Designing a minibinder against an IPExxxVDY family protein, mutation by mutation

Target, an IPExxxVDY family protein from Flavobacteriaceae (possibly one domain of it): MAIQKSKNIVKLSLDEFSFEEFKLIAIQTHLEDYKVAFTLNKMLEMRFIKEPVEIEFTNETGTGSFSHFIFEDSRNDLIWSLVQNKSFIQNNTSQKNSLFTEIDHKFSSQINLIPELNKFDYLLKIDEIDDYYDIDSFISKLSNLKHISTVYLADTEQIKSINNLIF
Starting binder, an 84-residue minibinder: ELDFDELLEEIFKLFYYKYEELLEFFEEFGEDPTEDDLEEIFYYLFEYFEYEFYKLLGGDSGHYFEYWRRRRRRRRRRRRRRRR

A model of the two together, with the target as the first chain:
């Protein structure tokens, strides 16, 4: 019971800790989604690829679609998700979530994927991050990029709507 | 609703617009794009529009999502094997 159960419990806890945590970086920028991802790919040597289906989120005012890019970082064993945090309500559900909906957005109400971070345009979610990854170095590099106004490492425990980022 | 030719024209307009925008944006970093950079921008935007092209060519959205789901599952299985 004692030693073997303790080893199994510790092993299970370490694995769960590794897989259950993610870090969330909020980004303020005037750039459109394809320029943000392009900037990260070019300047930080990443490989974000647009996901074919945008993230849909519905609240009392309507449904918004949010761009989603994924980078599988095999060098660091990380999975990065770049997600729009600001979108516009679509009233015509017969139109598919596509690049064509950008034309109609100026005439609709704005919706956020994470309302607690409504001042930020994009979210960068880092899955399966461990404590040894130097996120402060990454944030420093990101903050120094041209056209990036503000970079904020969010406290996910303070975000009640955090489940909107489980996709 | 737009027909095939109109949809194709709209996709090419958006592609061309974003391509020109990225070329001008690239120059803001103080470097002239090389031939490799031009190809990288082209393939980046092709990937950005890939689903729209797939839909336009008669692709079933269910088949396309199935493709992406299988691709994503393969990546996760390989990653888990490495960590073990």
């Amino acid at each position: 019971m004692a030693i073997q159960k303790s080893k199994n419990i510790v092993k299970l806890s370490l694995d769960e800790f590794s897989f259950e945590e993610f870090k969330l970086i909020a980004i303020q920028t005037h750039l459109e989604d394809y320029k943000v991802a392009f900037t990260l790919n070019k300047m930080l040597e990443m490989r974000f690829i647009k996901e074919p289906v945008e993230i849909e989120f519905t609240n009392e005012t309507g449904t918004g679609s949010f761009s989603h890019f994924i980078f599988e970082d095999s060098r660091n064993d990380l999975i990065w998700s770049l997600v729009q945090n600001k979108s516009f309500i679509q009233n015509n559900t017969s139109q598919k979530n596509s690049l064509f909906t950008e034309i109609d957005h100026k005439f609709s109400s704005q919706i956020n994927l994470i309302p607690e971070l409504n001042k930020f345009d994009y979210l960068l979610k880092i899955d399966e991050i461990d404590d040894y990854y130097d996120i402060d170095s990454f944030i420093s590099k990101l903050s120094n990029l041209k056209h990036i106004s503000t970079v904020y490492l969010a406290d996910t425990e303070q975000i009640k709507s955090i489940n909107n980022l489980i996709f | 609703e737009l027909d095939f030719d109109e949809l194709l024209e709209e996709i090419f307009k958006l592609f061309y617009y974003k391509y020109e925008e990225l070329l001008e944006f690239f120059e803001e970093f103080g470097e002239d794009p090389t031939e490799d950079d031009l190809e990288e921008i082209f393939y980046y935007l092709f990937e950005y529009f890939e689903y729209e092209f797939y839909k336009l060519l008669g692709g079933d959205s269910g088949h396309y999502f199935e493709y992406w789901r299988r691709r994503r599952r393969r990546r996760r299985r390989r990653r888990r094997r490495r960590r073990r």

Where on the target does the binder sit? The site centers on a helix running through target residues D33, Y34, K35, A37, F38, T39, N41, K42 and M43. Around it lie F69 on a strand and loop residues E32, F48, I49, K50, P52, E128, K146 and H147. The surface is therefore mixed: aromatic rings and other greasy patches beside several lysines.

How does the starting binder meet it? It has three helices. In helix 1, L22, F25, F26 and F29 bury greasy side chains against the target helix, while E21 pairs with target K35. In helix 2, I41, Y44 and Y48 cover target Y34 and F38. Helix 3, which ends in a long run of arginines, reaches target P52, E72 and E128.

How are the effects judged? Nothing here was measured in a laboratory; the structures and the verdicts on them are both computed. Each variant is compared with the best design so far.

1. What happens when helix 2 of the starting design takes E40->F and E52->T?
Prediction: this variant is predicted to bind much worse, and neither mutation is kept. E40 makes only slight contact with target R47, whereas F40 lies against target A37 and F38. Residue 52 has no steady target contact in either form. The whole pose moves, K18 loses target Y34, and E21 ends up near the like-charged target E32. A bulky ring at position 40 probably forces the shift, though the two mutations are not separated.

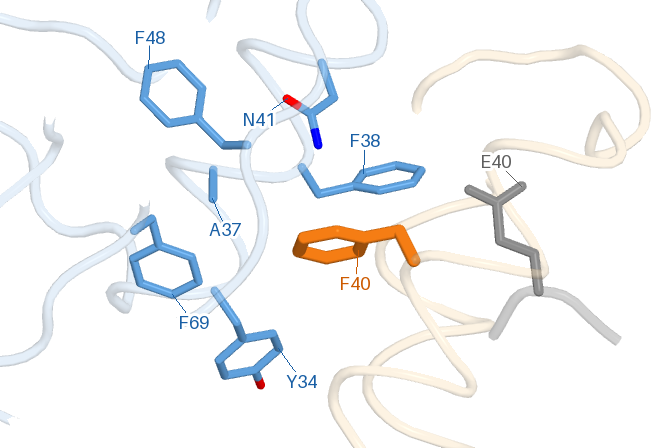
Close-up of E40->F, with the old side chain in gray, the new one in orange and target residues Y34, A37, F38, N41, F48 and F69 in blue. In every panel, a dashed line is a polar contact in that particular model; the text counts only contacts that most of the models share.

2. What do F25->L in helix 1 and E52->D in helix 2 do together?
Prediction: the pair is predicted to strengthen binding, so both mutations carry forward. F25 touches target L31, K35, F38 and H147; the smaller L25 keeps only K35. Position 52 still has no steady target contact. Nearby, E21 now lies against target Y34 and K35, and E28 against K146. Fewer contacts at position 25 do not explain a gain, and nothing in the contacts shows which mutation matters.

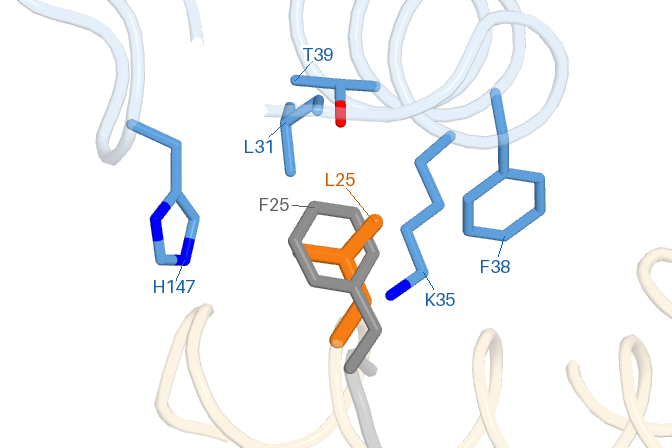
Close-up of F25->L with target residues L31, K35, F38, T39 and H147.

3. How does the best design so far respond to L22->N in helix 1 and R83->Q in helix 3?
Prediction: computed binding goes down sharply, and the best design so far stays as it was. L22 nestles against target Y34, K35 and F38, while R83 has no steady target contact. The model of the variant is too uncertain for its new contacts to be read. A likely reason is that polar asparagine is a poor replacement for a greasy side chain beside two aromatic residues, but R83->Q was changed at the same time.

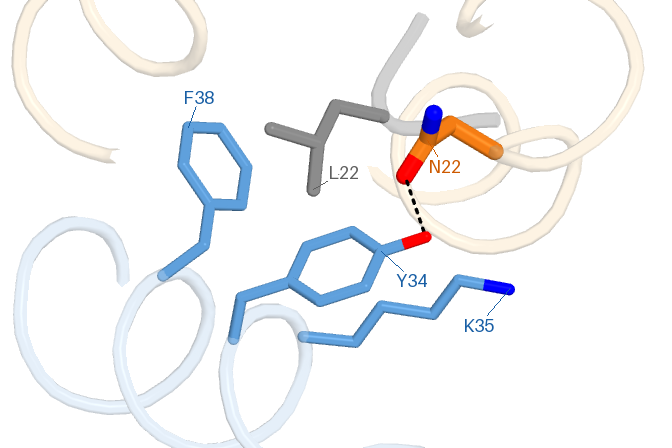
Close-up of L22->N with target residues Y34, K35 and F38.

4. What follows from Y44->F in helix 2 and R72->Y in helix 3?
Prediction: binding is expected to stay about the same, and neither mutation is adopted. The side chain of Y44 hydrogen-bonds to the backbone of target Y34 and F38; F44 cannot, but it still packs against Y34, A37 and F38. R72 only grazes target F167, while Y72 rests on I70 and F167. The retained aromatic packing may make up for the lost hydrogen bonds.

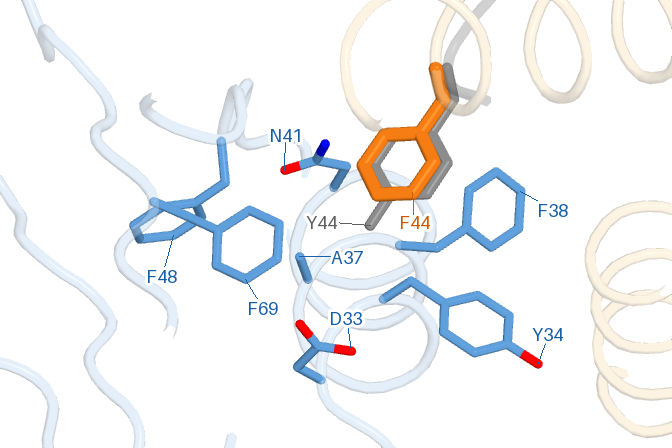
Close-up of Y44->F with target residues D33, Y34, A37, F38, N41, F48 and F69.

5. Does it matter if E47 in helix 2 becomes Q and R71 in helix 3 becomes G?
Prediction: this variant is predicted to bind about as well as the best design so far, which is left unchanged. The binder's E47 forms a salt bridge with the target's own residue 47, an arginine. Q47 carries no charge, so that pairing goes, leaving a light touch on target I49. Residue 71 has no steady target contact before or after. The salt bridge appears to contribute little here, unless the second mutation offsets its loss.

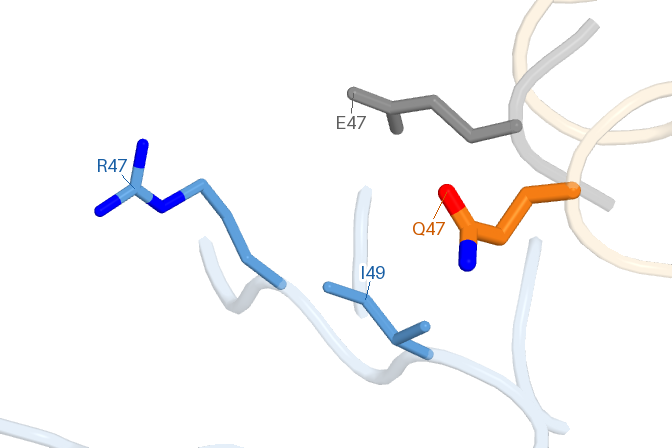
Close-up of E47->Q with target residues R47 and I49.

6. What is the effect of L22->M in helix 1 with R82->Y in helix 3?
Prediction: the variant is predicted to weaken binding, and it is set aside. M22 touches the same target residues as L22: Y34, K35 and F38. Residue 82 has no steady target contact as either arginine or tyrosine. The contacts therefore do not explain the loss, and the two mutations cannot be told apart.

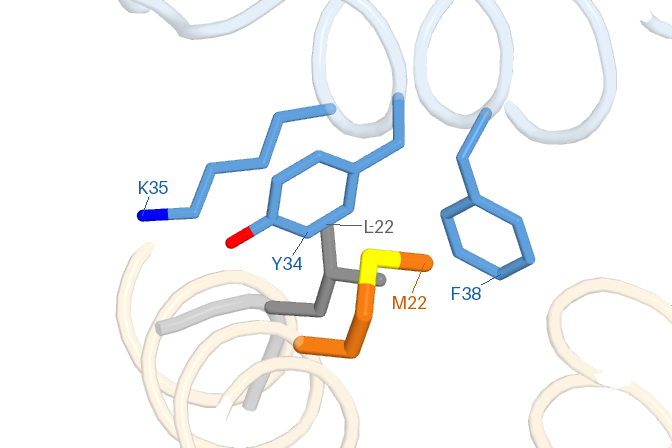
Close-up of L22->M with target residues Y34, K35 and F38.

7. How do Y64->F and R83->E, both in helix 3, change the picture?
Prediction: no real change in affinity is expected, and the best design so far stands. Y64 and F64 both pack against target P52, and residue 83 has no steady target contact in either form. W68 gains target I49 while E28 loses its packing on K146. The ring at position 64 probably does its work through packing, with little need for the tyrosine hydroxyl.

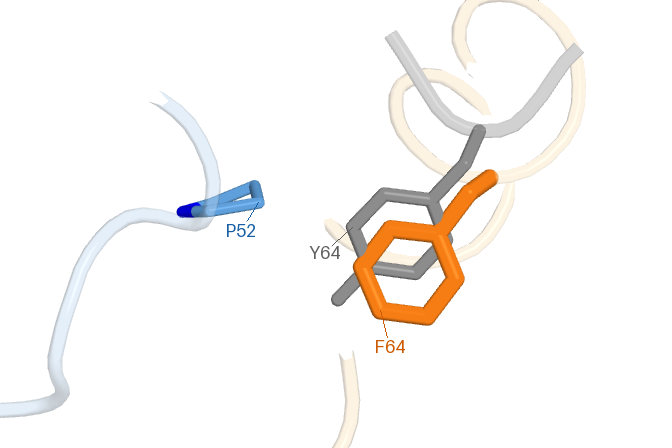
Close-up of Y64->F with target residue P52.

8. What if L7->K and E21->D in helix 1 are combined with Y44->F in helix 2?
Prediction: computed binding holds level, and none of the three is carried forward. Residue 7 has no steady target contact. D21 keeps the packing on target Y34 and K35 and the salt bridge with K35, and adds a hydrogen bond to Y34. F44 again gives up hydrogen bonds to the target backbone but keeps its packing. Preserving the negative charge beside K35 is a plausible reason the shorter acid is tolerated.

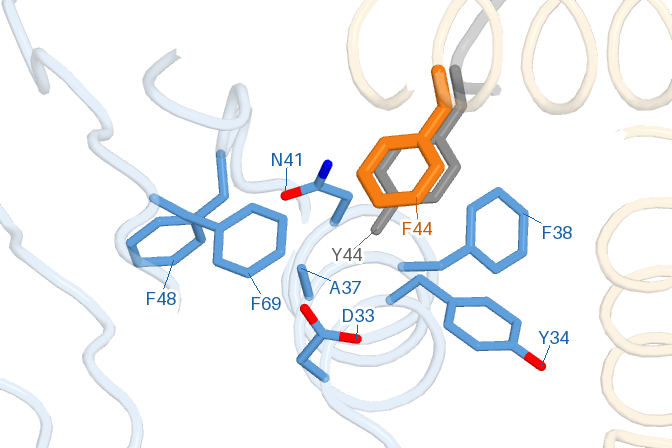
Close-up of Y44->F, here made alongside L7->K and E21->D, with target residues D33, Y34, A37, F38, N41, F48 and F69.

9. What do E1->S at the loop-like start of the chain and R71->K and R82->H in helix 3 do?
Prediction: this variant is expected to match the best design so far, without replacing it. None of the three positions has a steady target contact before or after the change. That fits the flat result: side chains away from the interface have little direct say in it.

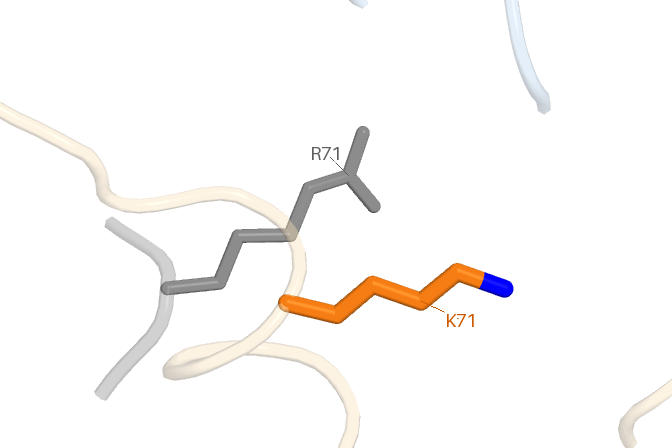
Close-up of R71->K, the old binder laid onto the new pose, with no target residue close enough to be drawn.

10. In helix 3, what do F65->L and R75->Y bring?
Prediction: affinity is predicted to be essentially unchanged, so neither mutation is retained. F65 packs on target V53; L65 reaches both P52 and V53. R75 has a salt bridge with target E72, whereas Y75 packs on E72, S74 and I79, and its side chain hydrogen-bonds to the backbone of D73 and S74. Aromatic packing and new hydrogen bonds may roughly balance the lost charge pairing.

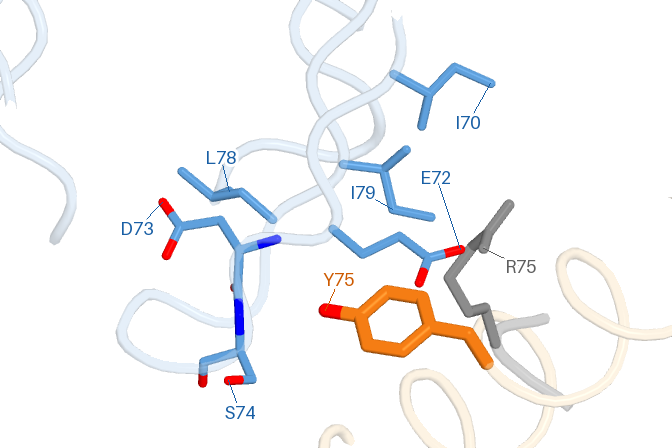
Close-up of R75->Y with target residues I70, E72, D73, S74, L78 and I79.

11. What becomes of the complex with E28->R in helix 1 and R79->Q in helix 3?
Prediction: the variant is predicted to bind far worse, and the best design so far remains in place. E28 lies against target K146 and hydrogen-bonds to H147; R79 packs on I79 and pairs with E128. The variant's model is too uncertain to show what replaces these contacts. Both mutations remove a charge that suits its surroundings, and R28 would also place a positive charge near K146, which probably hurts. Their shares cannot be separated.

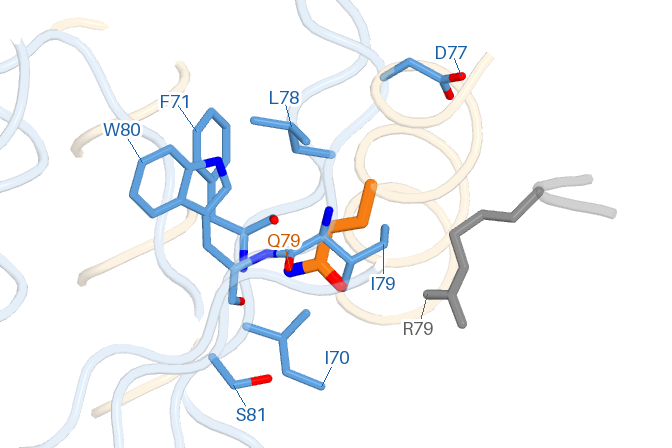
Close-up of R79->Q, the variant laid onto the earlier design's pose, with target residues I70, F71, D77, L78, I79, W80 and S81.

12. How does Y44->F in helix 2 fare alongside R75->Y in helix 3?
Prediction: binding is computed to be about equal, and neither mutation moves into the best design so far. F44 loses the hydrogen bonds to the backbone of target Y34 and F38 but still packs on Y34, A37 and F38. Y75 trades the salt bridge with E72 for packing on E72, S74 and I79, plus side-chain hydrogen bonds to the backbone of D73 and L78. Again, the new contacts may simply offset the old.

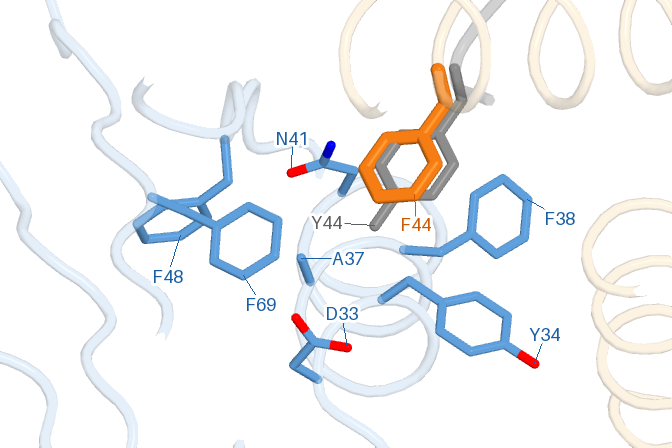
Close-up of Y44->F, here made alongside R75->Y, with target residues D33, Y34, A37, F38, N41, F48 and F69.

13. What do E28->D in helix 1 and Y44->F and Y51->E in helix 2 do as a trio?
Prediction: computed binding goes up, and all three mutations join the best design so far. D28 keeps the hydrogen bond to target H147, packs on K146 and H147, and forms a salt bridge with K146. F44 keeps its packing and adds F69. E51 still packs on P52, as Y51 does. The pose shifts, and E31 gains a salt bridge with K42. Better charge pairing with the lysines may help, but no single mutation can be credited.

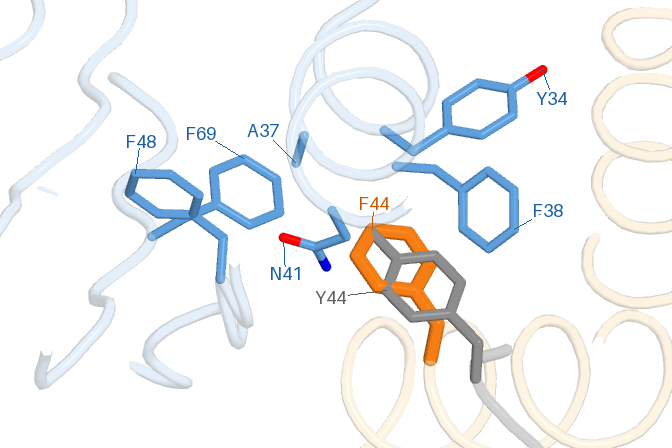
Close-up of Y44->F, here made alongside E28->D and Y51->E, the old binder laid onto the new pose, with target residues Y34, A37, F38, N41, F48 and F69.

14. What is the result of E10->I in helix 1 and K55->E in helix 2?
Prediction: the variant is predicted to bind about equally well, and the best design so far is not altered. Neither position has a steady target contact in either form. The pose does shift, yet the contacts offer no clear reason for a gain or a loss.

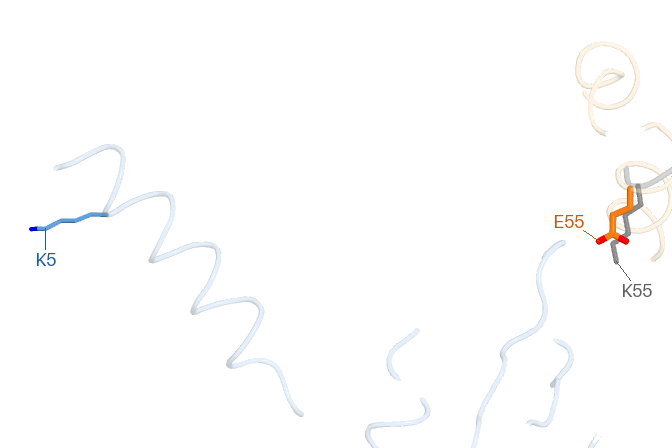
Close-up of K55->E with target residue K5.

15. What do three helix 1 mutations, E10->I, I11->L and L23->V, add up to?
Prediction: no meaningful change in binding is expected, and all three are left out. None of these residues steadily touches the target before or after. The pose shifts, with F29 losing target F38 and F44 losing F69. Those losses carry no visible penalty in the prediction, and the contacts do not say why.

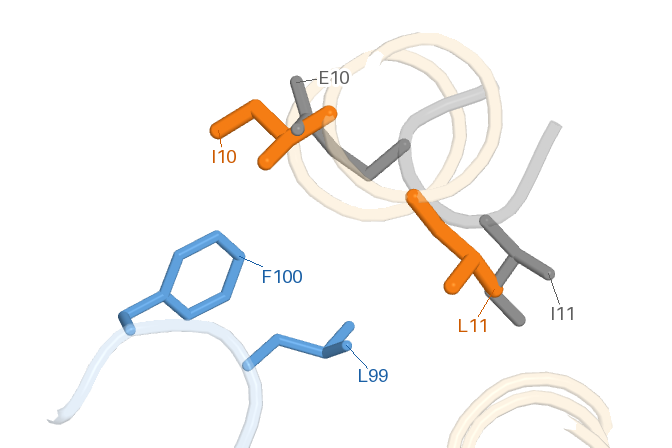
Close-up of E10->I and I11->L with target residues L99 and F100.

16. How does the design take D37->W in helix 2 with R73->K and R80->K in helix 3?
Prediction: this variant is predicted to bind worse, and its mutations are dropped. D37 forms a salt bridge with target K42; W37 only packs against that lysine. Residue 73 has no steady target contact, and residue 80 trades a slight touch on E128 for one on E16. The pose moves and F29 loses F38 and K42. Losing the negative charge beside K42 is a likely contributor, though not an isolated one.

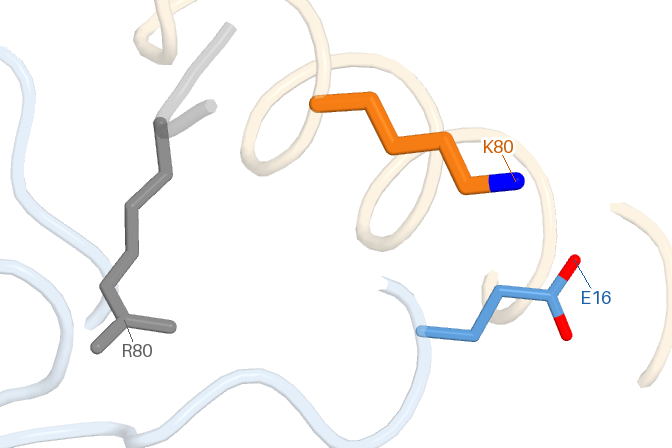
Close-up of R80->K, the old binder laid onto the new pose, with target residue E16.

17. What do F29->L in helix 1 and R80->Y and R83->Y in helix 3 do?
Prediction: the trio is expected to reduce affinity, and the best design so far is kept. F29 packs on target F38, T39, K42 and M43, but L29 reaches only M43. R80 gives up a slight touch on E128, and residue 83 has no steady contact either way. F44 also loses F69 as the pose shifts. The smaller, non-aromatic side chain at position 29 probably covers too little of the surface, although the tyrosines may also play a part.

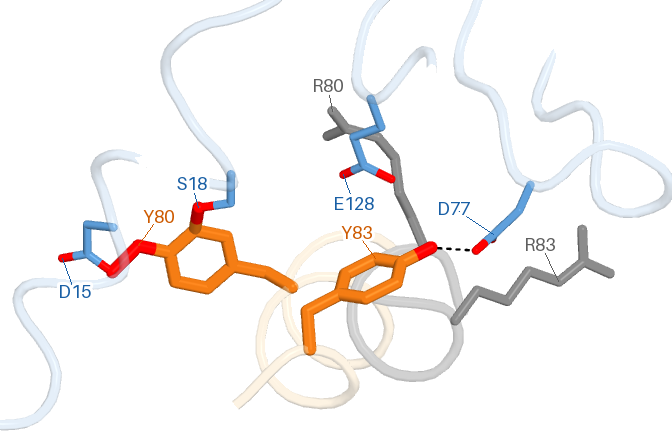
Close-up of R80->Y and R83->Y, the old binder laid onto the new pose, with target residues D15, S18, D77 and E128.

Which design ends up best? It is the one from variant 13, carrying F25->L, E28->D, Y44->F, Y51->E and E52->D. It is predicted to bind better than the starting design.
Final binder: ELDFDELLEEIFKLFYYKYEELLELFEDFGEDPTEDDLEEIFYFLFEYFEEDFYKLLGGDSGHYFEYWRRRRRRRRRRRRRRRR

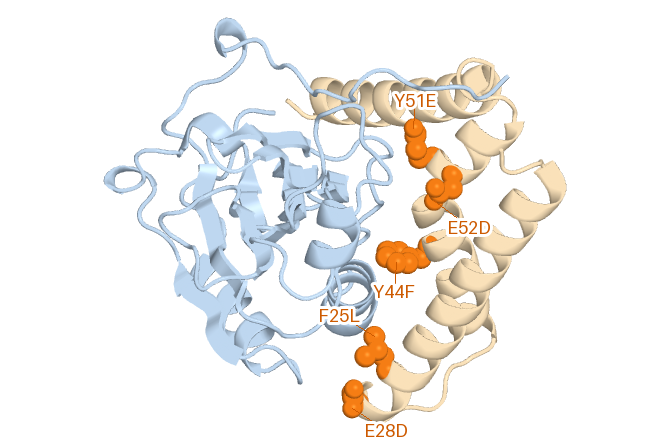
The whole final complex, with the target in pale blue, the binder in pale orange and the side chains that differ from the start as orange spheres.

What does this target want from a binder? The predictions favor a greasy face from helices 1 and 2 laid over target Y34 and F38, ringed by acids that answer the lysines. Position 22 favors leucine: asparagine and methionine both come with losses, so being greasy may not be enough. Position 29 seems to want phenylalanine's broad ring. Position 44 needs an aromatic ring more than a hydroxyl, since phenylalanine is tolerated in every variant that tries it. Position 25 accepts leucine, within a pair that is predicted to help.

Where does charge belong? An acid suits position 21, beside K35, and position 28, beside K146 and H147. Aspartate at 28 appears in a predicted gain, while arginine there appears in a large predicted loss. Position 37 also seems best left acidic, facing K42. These lessons stay tentative wherever mutations came together.

What is best avoided? The predictions speak against polar asparagine at position 22, positive charge at position 28, and bulky aromatics at positions 40 and 37. Helix 3 tolerates several changes, and the final model's main contacts come from helices 1 and 2 and the loop between them, so that is where design effort looks best spent.